The starting design was an 82-residue helical minibinder, modelled with its first two helices against a DUF3467 domain-containing protein from Bacteroidales.

Target sequence: MTQLTGKAPELDLELDSEIADGIYSNLAIISHSASEFVVDFATILPGLAKPKIRSRIVLTPEHAKRLMLSLQDNIARYEASNGLIGLTPTAAEESTMPLGFCNKGEA

Starting binder sequence: SAEERRREQRAASAIIQIRSLFEQVREGARGGISEEQREYAEAYASVLRDLREQVEPFPPRARRALKRAINELIAEIERFLQ

This is the structural model for those sequences.
């Protein structure tokens, strides 16, 4: 990676080897008070006795909102390149029009 | 209290997230349920049953609302598993 010349305001991050592999999570349990948001990243998998919290992140309300907006922007970029992320069956997927009228040529 | 409010928020957040997980499994099973999909759906229902017990001591308004949401989602999962 080419190093920036001069006093560039680049964020310089170090990633410790202990956390470099990351943590699989499929469940984010969120709660808040007036002063903080708490996000517990947990995992549900078949064969495990119960869900386990893998990481707890505490954020100020402002930082939680900034995180939400940043994630939203990143998802929009992902969808522009890869297509929409399907979260649930949509009305389009459960069309009420008879299949014969919407024939197989529809793409 | 603040502690009660946090427990209620956490329960609500868990239900919303588990619904999203189940919806992904259901969408992926449009052509038929795989064994893996069945196992995940069963795990989600199991966690919801535990959560239903955990909300039992909550204040009546919160308990009623959360149990309704939990029961509805369990019923959807059980129907899917039939």
């Amino acid at each position: 990676m080419t190093q920036l010349t001069g006093k560039a305001p680049e964020l310089d991050l170090e990633l410790d080897s202990e956390i470099a592999d990351g943590i699989y999570s499929n469940l984010a349990i969120i709660s808040h008070s007036a002063s903080e948001f708490v996000v517990d990243f947990a995992t549900i998998l078949p064969g495990l006795a119960k869900p386990k919290i893998r990481s707890r992140i505490v954020l100020t309300p402002e930082h939680a909102k900034r995180l939400m907006l940043s994630l939203q922007d990143n998802i929009a970029r992902y969808e522009a390149s890869n297509g929409l992320i399907g979260l649930t069956p949509t009305a389009a997927e459960e069309s009420t029009m008879p299949l014969g009228f919407c024939n197989k040529g529809e793409a | 209290s603040a502690e009660e409010r946090r427990r209620e928020q956490r329960a609500a957040s868990a239900i919303i997230q588990i619904r999203s997980l189940f919806e992904q499994v259901r969408e992926g099973a449009r052509g038929g349920i795989s064994e893996e999909q069945r196992e995940y759906a069963e795990a989600y229902a199991s966690v919801l049953r535990d959560l239903r017990e955990q909300v039992e001591p909550f204040p009546p308004r919160a308990r009623r609302a959360l149990k309704r949401a939990i029961n509805e989602l369990i019923a959807e999962i059980e129907r899917f598993l039939q």

Helix 1 lay along a target strand, where binder Gln9 and Ser13 hydrogen-bonded to the backbone. Nearby, binder Arg6 and Arg10 formed salt bridges with target Glu36 and Asp40. Helix 2 covered a nonpolar loop patch made of target Ile44, Leu45, Pro46 and Pro51. All structures and binding effects here came from a prediction model's assessment of the interface, and none was measured.

The first design was E8R/I16E/Y44L. Binder Tyr44 had rested on target Ile44, while Glu8 and Ile16 had no steady partners. The combination was computed to be unfavorable, and it yielded no reliable binding geometry. Leucine may have covered the loop less well than an aromatic ring, though the two charge changes could also have contributed.

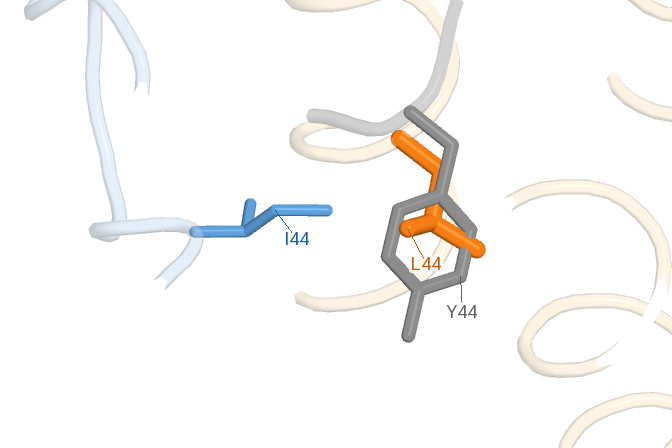
Y44L beside target Ile44, with the old side chain in gray, the new one in orange and the target in blue. Dashes in these pictures mark polar contacts in a single prediction; a bond that most other predictions lack is treated as absent in the text.

In R6M/R10Q/E23S/E27L, both salt-bridging arginines were replaced, along with Glu23, which touched target Thr88, and the unengaged Glu27. Computed binding stayed about level, leaving the starting design as the current lead. Met6 brushed target Ser31 through Ser33 and Val38, and Gln10 hydrogen-bonded to Ser31. Binder Gln9 gained a bond to target His32, while Ser13 lost one to Ala28. The new contacts may have offset those given up.

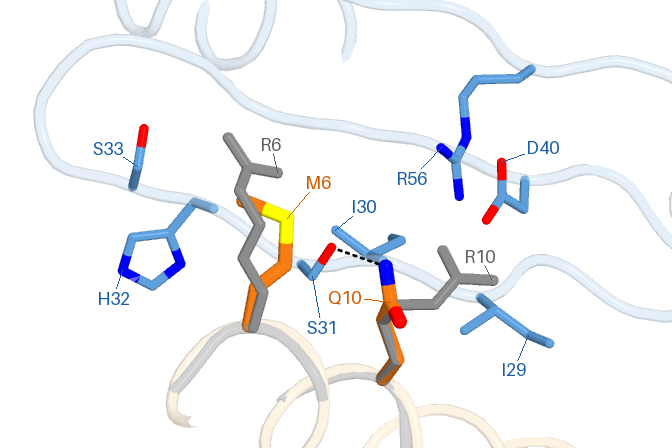
R10Q and R6M near target Ile29 through Ser33, Asp40 and Arg56.

Next came Q9E/Q17S/R26A/V47I. Gln9 had bonded to the backbone of target His32, Gln17 had lain against Leu27 and Ala28, and Val47 had met Ile44 and Pro51. Binder Arg26 had no lasting contact. The design was far inferior by the score and could not be placed with confidence. A new charge beside the strand was one possible cause.

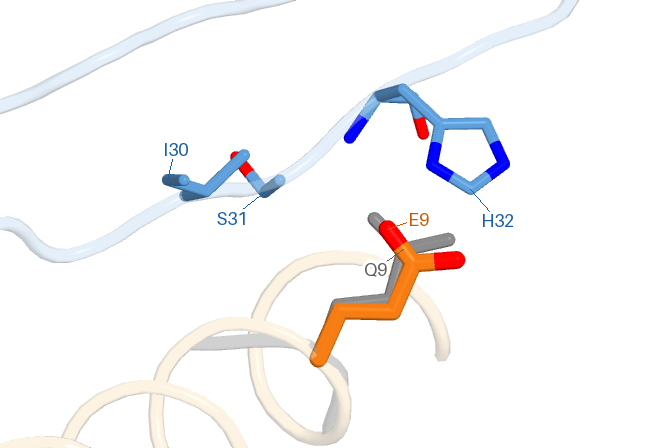
Q9E alongside target Ile30, Ser31 and His32.

S13E/I18A/R30D altered the serine bonded to the backbone of target Ala28 and Ile30, an isoleucine touching target Ile44, and a free loop arginine. These substitutions were predicted to be very harmful, and the docking became uncertain. Glutamate probably made a poor stand-in for a small hydroxyl so near the strand, and alanine offered less nonpolar surface.

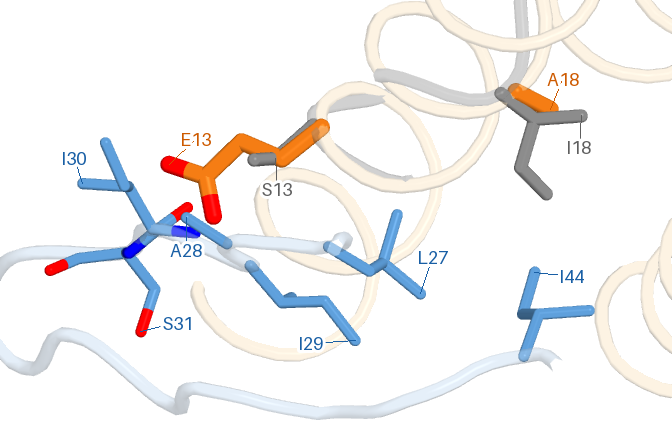
S13E and I18A with target Leu27 through Ser31 and Ile44.

R6H/Q17Y/I18P/L21M stayed within helix 1. Arg6 had paired with target Glu36, Gln17 had contacted Leu27 and Ala28, Ile18 had met Ile44, and Leu21 had touched Asn26. Computed binding went down sharply, with no dependable arrangement of the chains. Pro18 was a natural suspect, since proline lacks the backbone hydrogen needed in the middle of a helix.

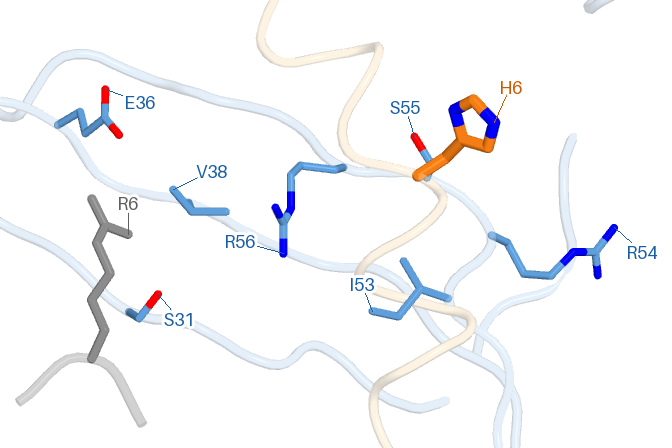
R6H near target Ser31, Glu36, Val38 and Arg56.

With R6A/E23R/Y44R, the binder changed its partners for target Glu36, Thr88 and Ile44, respectively. The set was expected to hurt badly, and no trustworthy complex emerged. Losing Arg6 had been tolerated earlier, which pointed toward the charge reversal at position 23 or the charged replacement for tyrosine on a nonpolar patch.

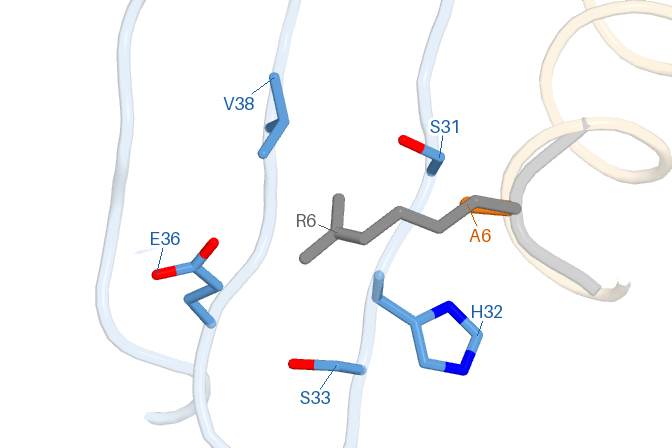
R6A near target Ser31 through Ser33, Glu36 and Val38.

R7P/Q17M/Y40W replaced Arg7, which had no steady partner, Gln17 on target Leu27 and Ala28, and Tyr40 on target Leu45 and Pro46. It was predicted to be harmless but no real gain, so it was not kept. Met17 retained Leu27, and Trp40 lay on target Ile44 and Pro46. Binder Ala2 reached Ser33 and Gln9 added a bond to His32, while Leu21 left Asn26. Proline was perhaps easier to accommodate nearer the start of the helix.

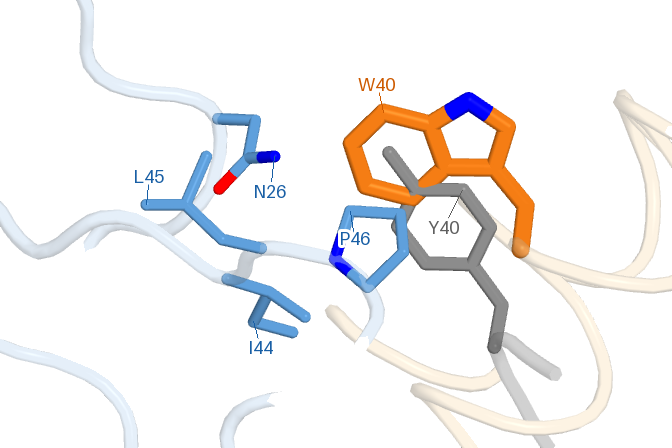
Y40W beside target Asn26, Ile44, Leu45 and Pro46.

A2E/Q17G/Q24T again changed the glutamine lying on target Leu27 and Ala28, together with Ala2 and Gln24, neither in regular contact. Computed binding went up substantially, and this design became the current lead. Glu2 rested against target Ser33, Gly17 only grazed Leu27, and Thr24 stayed free. Glycine usually costs helix stability, but removing a side chain here may have let the helix settle against the strand. The new Glu2 contact could have mattered too.

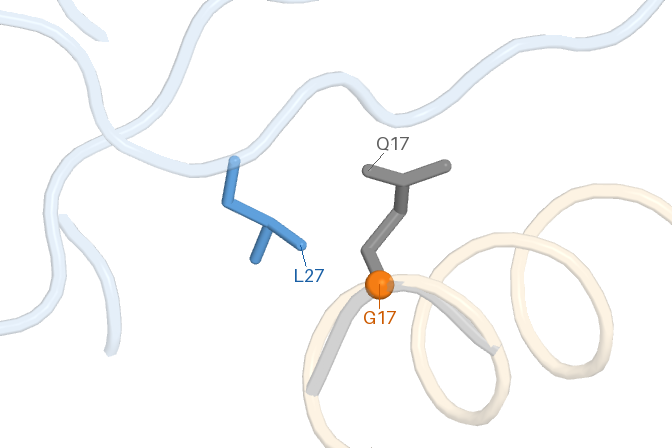
Q17G next to target Leu27.

On that background came E8M/Q9S/S13T/E39I. Gln9 and Ser13 had supplied the hydrogen bonds to the strand, Glu8 had skimmed target Phe101, and Glu39 had leaned on Pro46. The result was computed to be strongly unfavorable. Ser9 and Thr13 both bonded to the backbone of target Ile30, giving up the links to His32 and Ala28. Met8 grazed Cys102, Ile39 kept Pro46, and binder Glu2 gained a bond to the Ala34 backbone. Serine was probably too short to do glutamine's job.

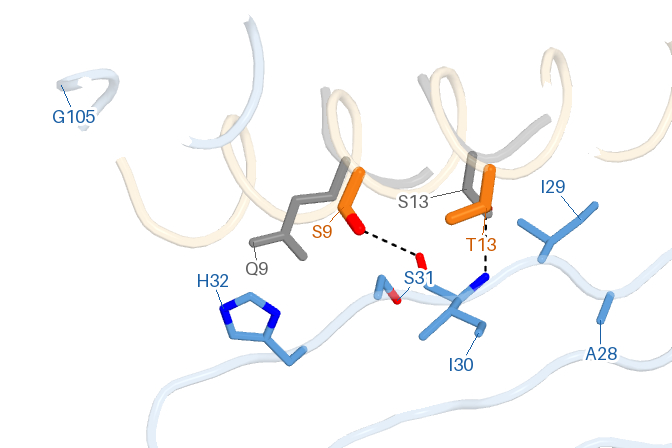
S13T and Q9S along target Ala28 through His32.

Q9T/E27S/Y40L/D50S touched both helices. In the current lead, Gln9 bonded to target His32, Glu27 brushed Thr88, Tyr40 covered Pro46, and Asp50 formed a salt bridge with Lys50. By the score, this design was markedly inferior. Thr9 made only glancing contact with the strand, and Ser50 hardly reached Lys50, although Leu40 stayed on Pro46. The lost hydrogen bond and the thinner contact with the lysine were both plausible costs.

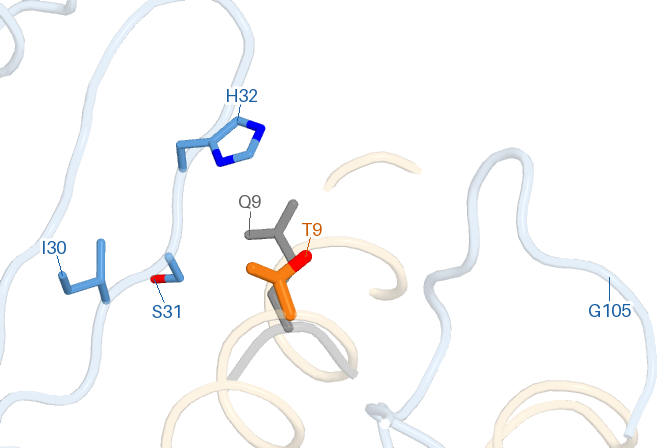
Q9T facing target Ile30, Ser31 and His32.

E2R/R6E/V47M/D50G exchanged charges at Glu2, which sat on target Ser33, and Arg6, by then only loosely touching Glu36 and its neighbors. It also replaced Val47, on target Ile44 and Pro51, and the aspartate paired with Lys50. Computed binding went down. Arg2 kept Ser33, Glu6 made light contacts, and Met47 added target Leu27, but Gly50 touched nothing consistently. Glycine may have loosened helix 2 as well as abandoning the lysine.

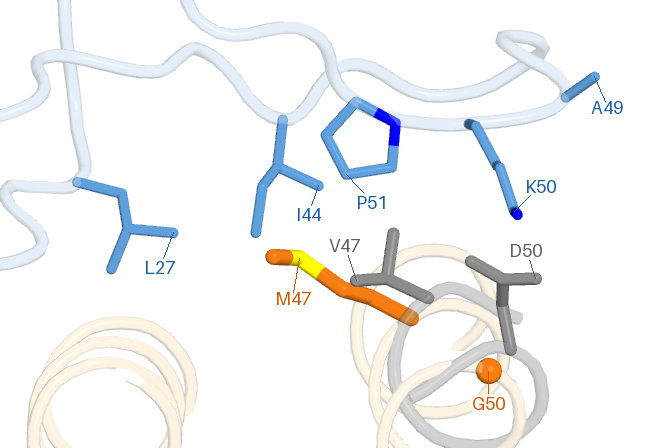
V47M and D50G with target Leu27, Ile44, Lys50 and Pro51.

R6M/R7E/Y40W/D50L revisited the loosely held Arg6, the free Arg7, Tyr40 on target Pro46, and Asp50 opposite Lys50. It was predicted to be helpful and took over as the current lead. The binder shifted, with Met6 settling on target Ser31, His32, Ser33 and Val38, Trp40 spanning Leu45 and Pro46, and Leu50 lying against Lys50. Broader nonpolar packing apparently outweighed losing the salt bridge and the bond from binder Ser13 to Ala28. R6M and Y40W had each appeared in a neutral design, so their value may have depended on context.

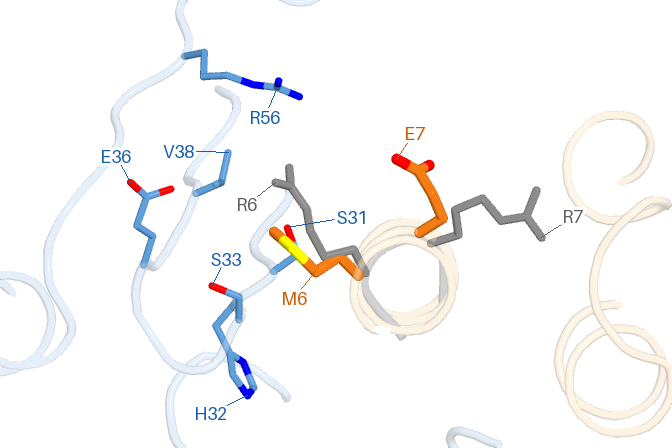
R6M and R7E near target Ser31 through Ser33, Glu36, Val38 and Arg56.

S13L/G17E/I18L/R61V followed. Ser13 had bonded to the backbone of target Ile30, Gly17 had skimmed Leu27, and Ile18 had bridged Leu27 and Ile44. Arg61, in binder helix 3, had no steady partner. The substitutions were expected to hurt severely, and the binder found no convincing position. Larger side chains at 13 and 17 may have held the helix away from the strand.

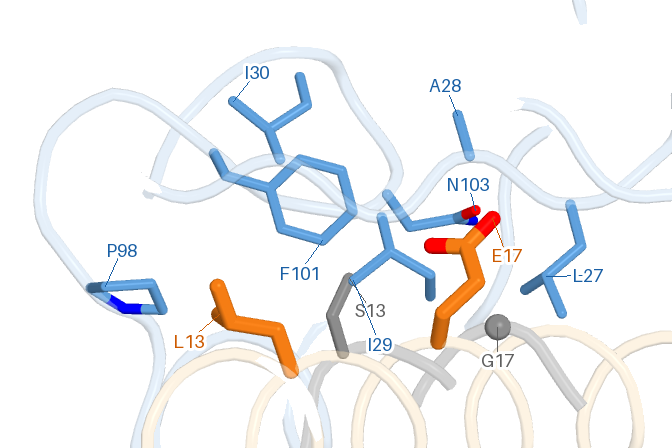
S13L and G17E beside target Leu27 through Ile30 and Phe101.

Q9R/R10W/L21K/E23K replaced the glutamine bonded to target His32 and the arginine paired with Asp40. Leu21 had lightly touched target Asn26 and Ile44, as Glu23 had Thr88. Computed binding fell steeply, leaving no reliable contacts to inspect. Since glutamine had been tolerated at position 10, crowding by the larger residues or the added positive charge seemed likelier than the lost salt bridge alone.

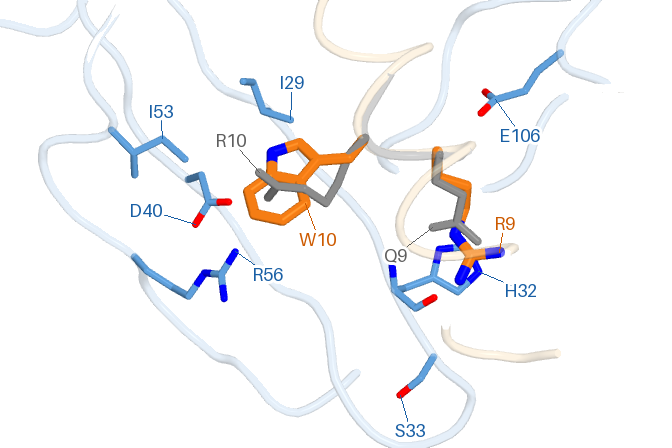
R10W and Q9R among target Ile29, His32, Asp40 and Arg56.

In S46N/V47A/P59A, only Val47 had been in steady contact, with target Ile44 and Pro51. The design was about equal by the score, and the current lead stood. Ala47 kept just Pro51, while Asn46 hydrogen-bonded to the backbone of target Ala49. A polar gain may have balanced a packing loss.

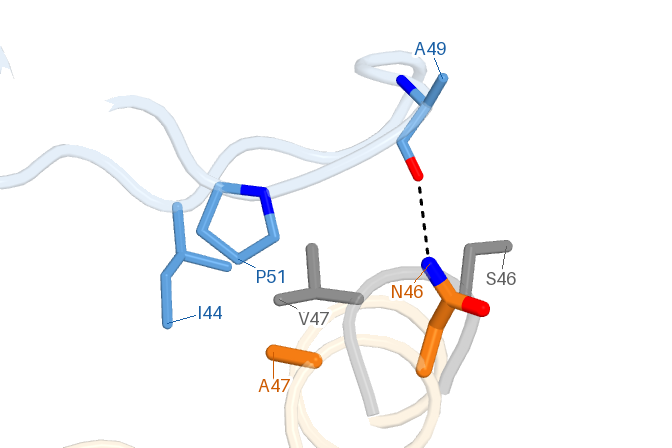
V47A and S46N with target Ile44, Ala49 and Pro51.

M6R/S13N/I16E/G17N changed Met6, which covered target Ser31 through Ser33 and Val38, and Ser13, on Ile29 and Ile30. Ile16 had been resting on target Cys102, with Gly17 just reaching Leu27. The set was computed to be highly unfavorable. Arg6 regained the Glu36 salt bridge, and Asn13 and Asn17 bonded to the strand backbone. However, the binder moved, Glu16 had no partner, and binder Ala12 and Ile18 lost target Phe101 and Ile44. The added polar bonds apparently could not repay the lost packing.

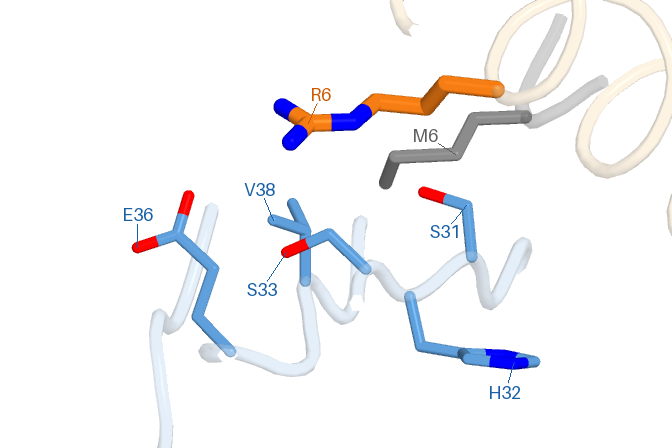
M6R near target Ser31 through Ser33, Glu36 and Val38.

M6R/Q9E/V47I replaced the same methionine, the glutamine bonded to both backbone and side chain of target His32, and the valine on Ile44 and Pro51. It was predicted to be very harmful. In a shifted complex, Arg6 bonded to target Ser33, which binder Glu2 no longer rested on, and Ile47 added Lys50. Glu9 kept the backbone bond to His32 but lost the side-chain one. Its charge and the missing methionine packing were both possible causes.

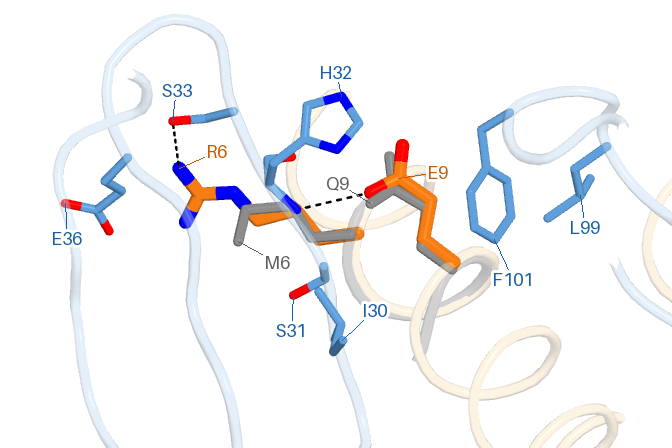
Q9E and M6R beside target Ile30 through Ser33, Glu36 and Phe101.

The best design overall carried A2E/Q17G/Q24T and R6M/R7E/Y40W/D50L. It was far superior to the start by the score, with a confidently predicted interface.

Final binder sequence: SEEERMEEQRAASAIIGIRSLFETVREGARGGISEEQREWAEAYASVLRLLREQVEPFPPRARRALKRAINELIAEIERFLQ

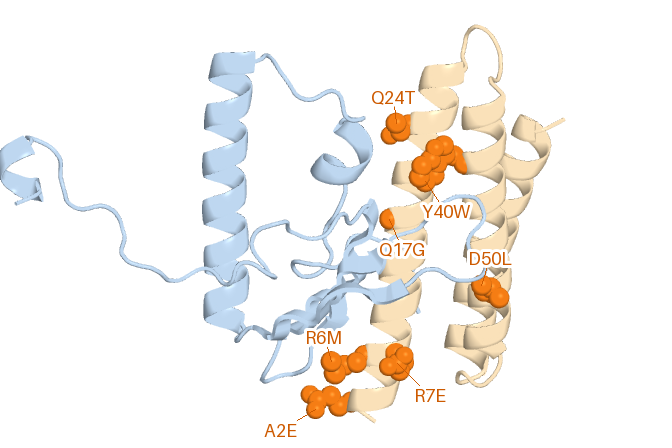
The whole final complex, with the target in pale blue, the binder in pale orange and side chains that differ from the start as orange spheres.

Along the target strand, the predictions favored a closely fitted helix, with binder Gln9 hydrogen-bonded to His32 and Ser13 to Ile30. Every design that changed either fared much worse, although always alongside other substitutions. Small residues completed that face in the best design, with Ala14 on target Ile29 and glycine at 17. Around them, nonpolar Met6, Ala12, Ile16 and Ile18 met target Val38, Phe101, Cys102 and Leu27, respectively. Binder Glu2 reached Ser33 and Ala34, and Arg10 paired with Asp40, though that salt bridge appeared replaceable.

On the target loop, the predictions favored nonpolar cover: an aromatic ring at binder position 40 over Leu45 and Pro46, Tyr44 and Val47 against Ile44, and Leu50 along Lys50. They argued against new charges or changed sizes at positions 9 and 13, glutamate at 16, proline in mid-helix, loss of the ring at 44, and trading nonpolar packing for extra polar bonds.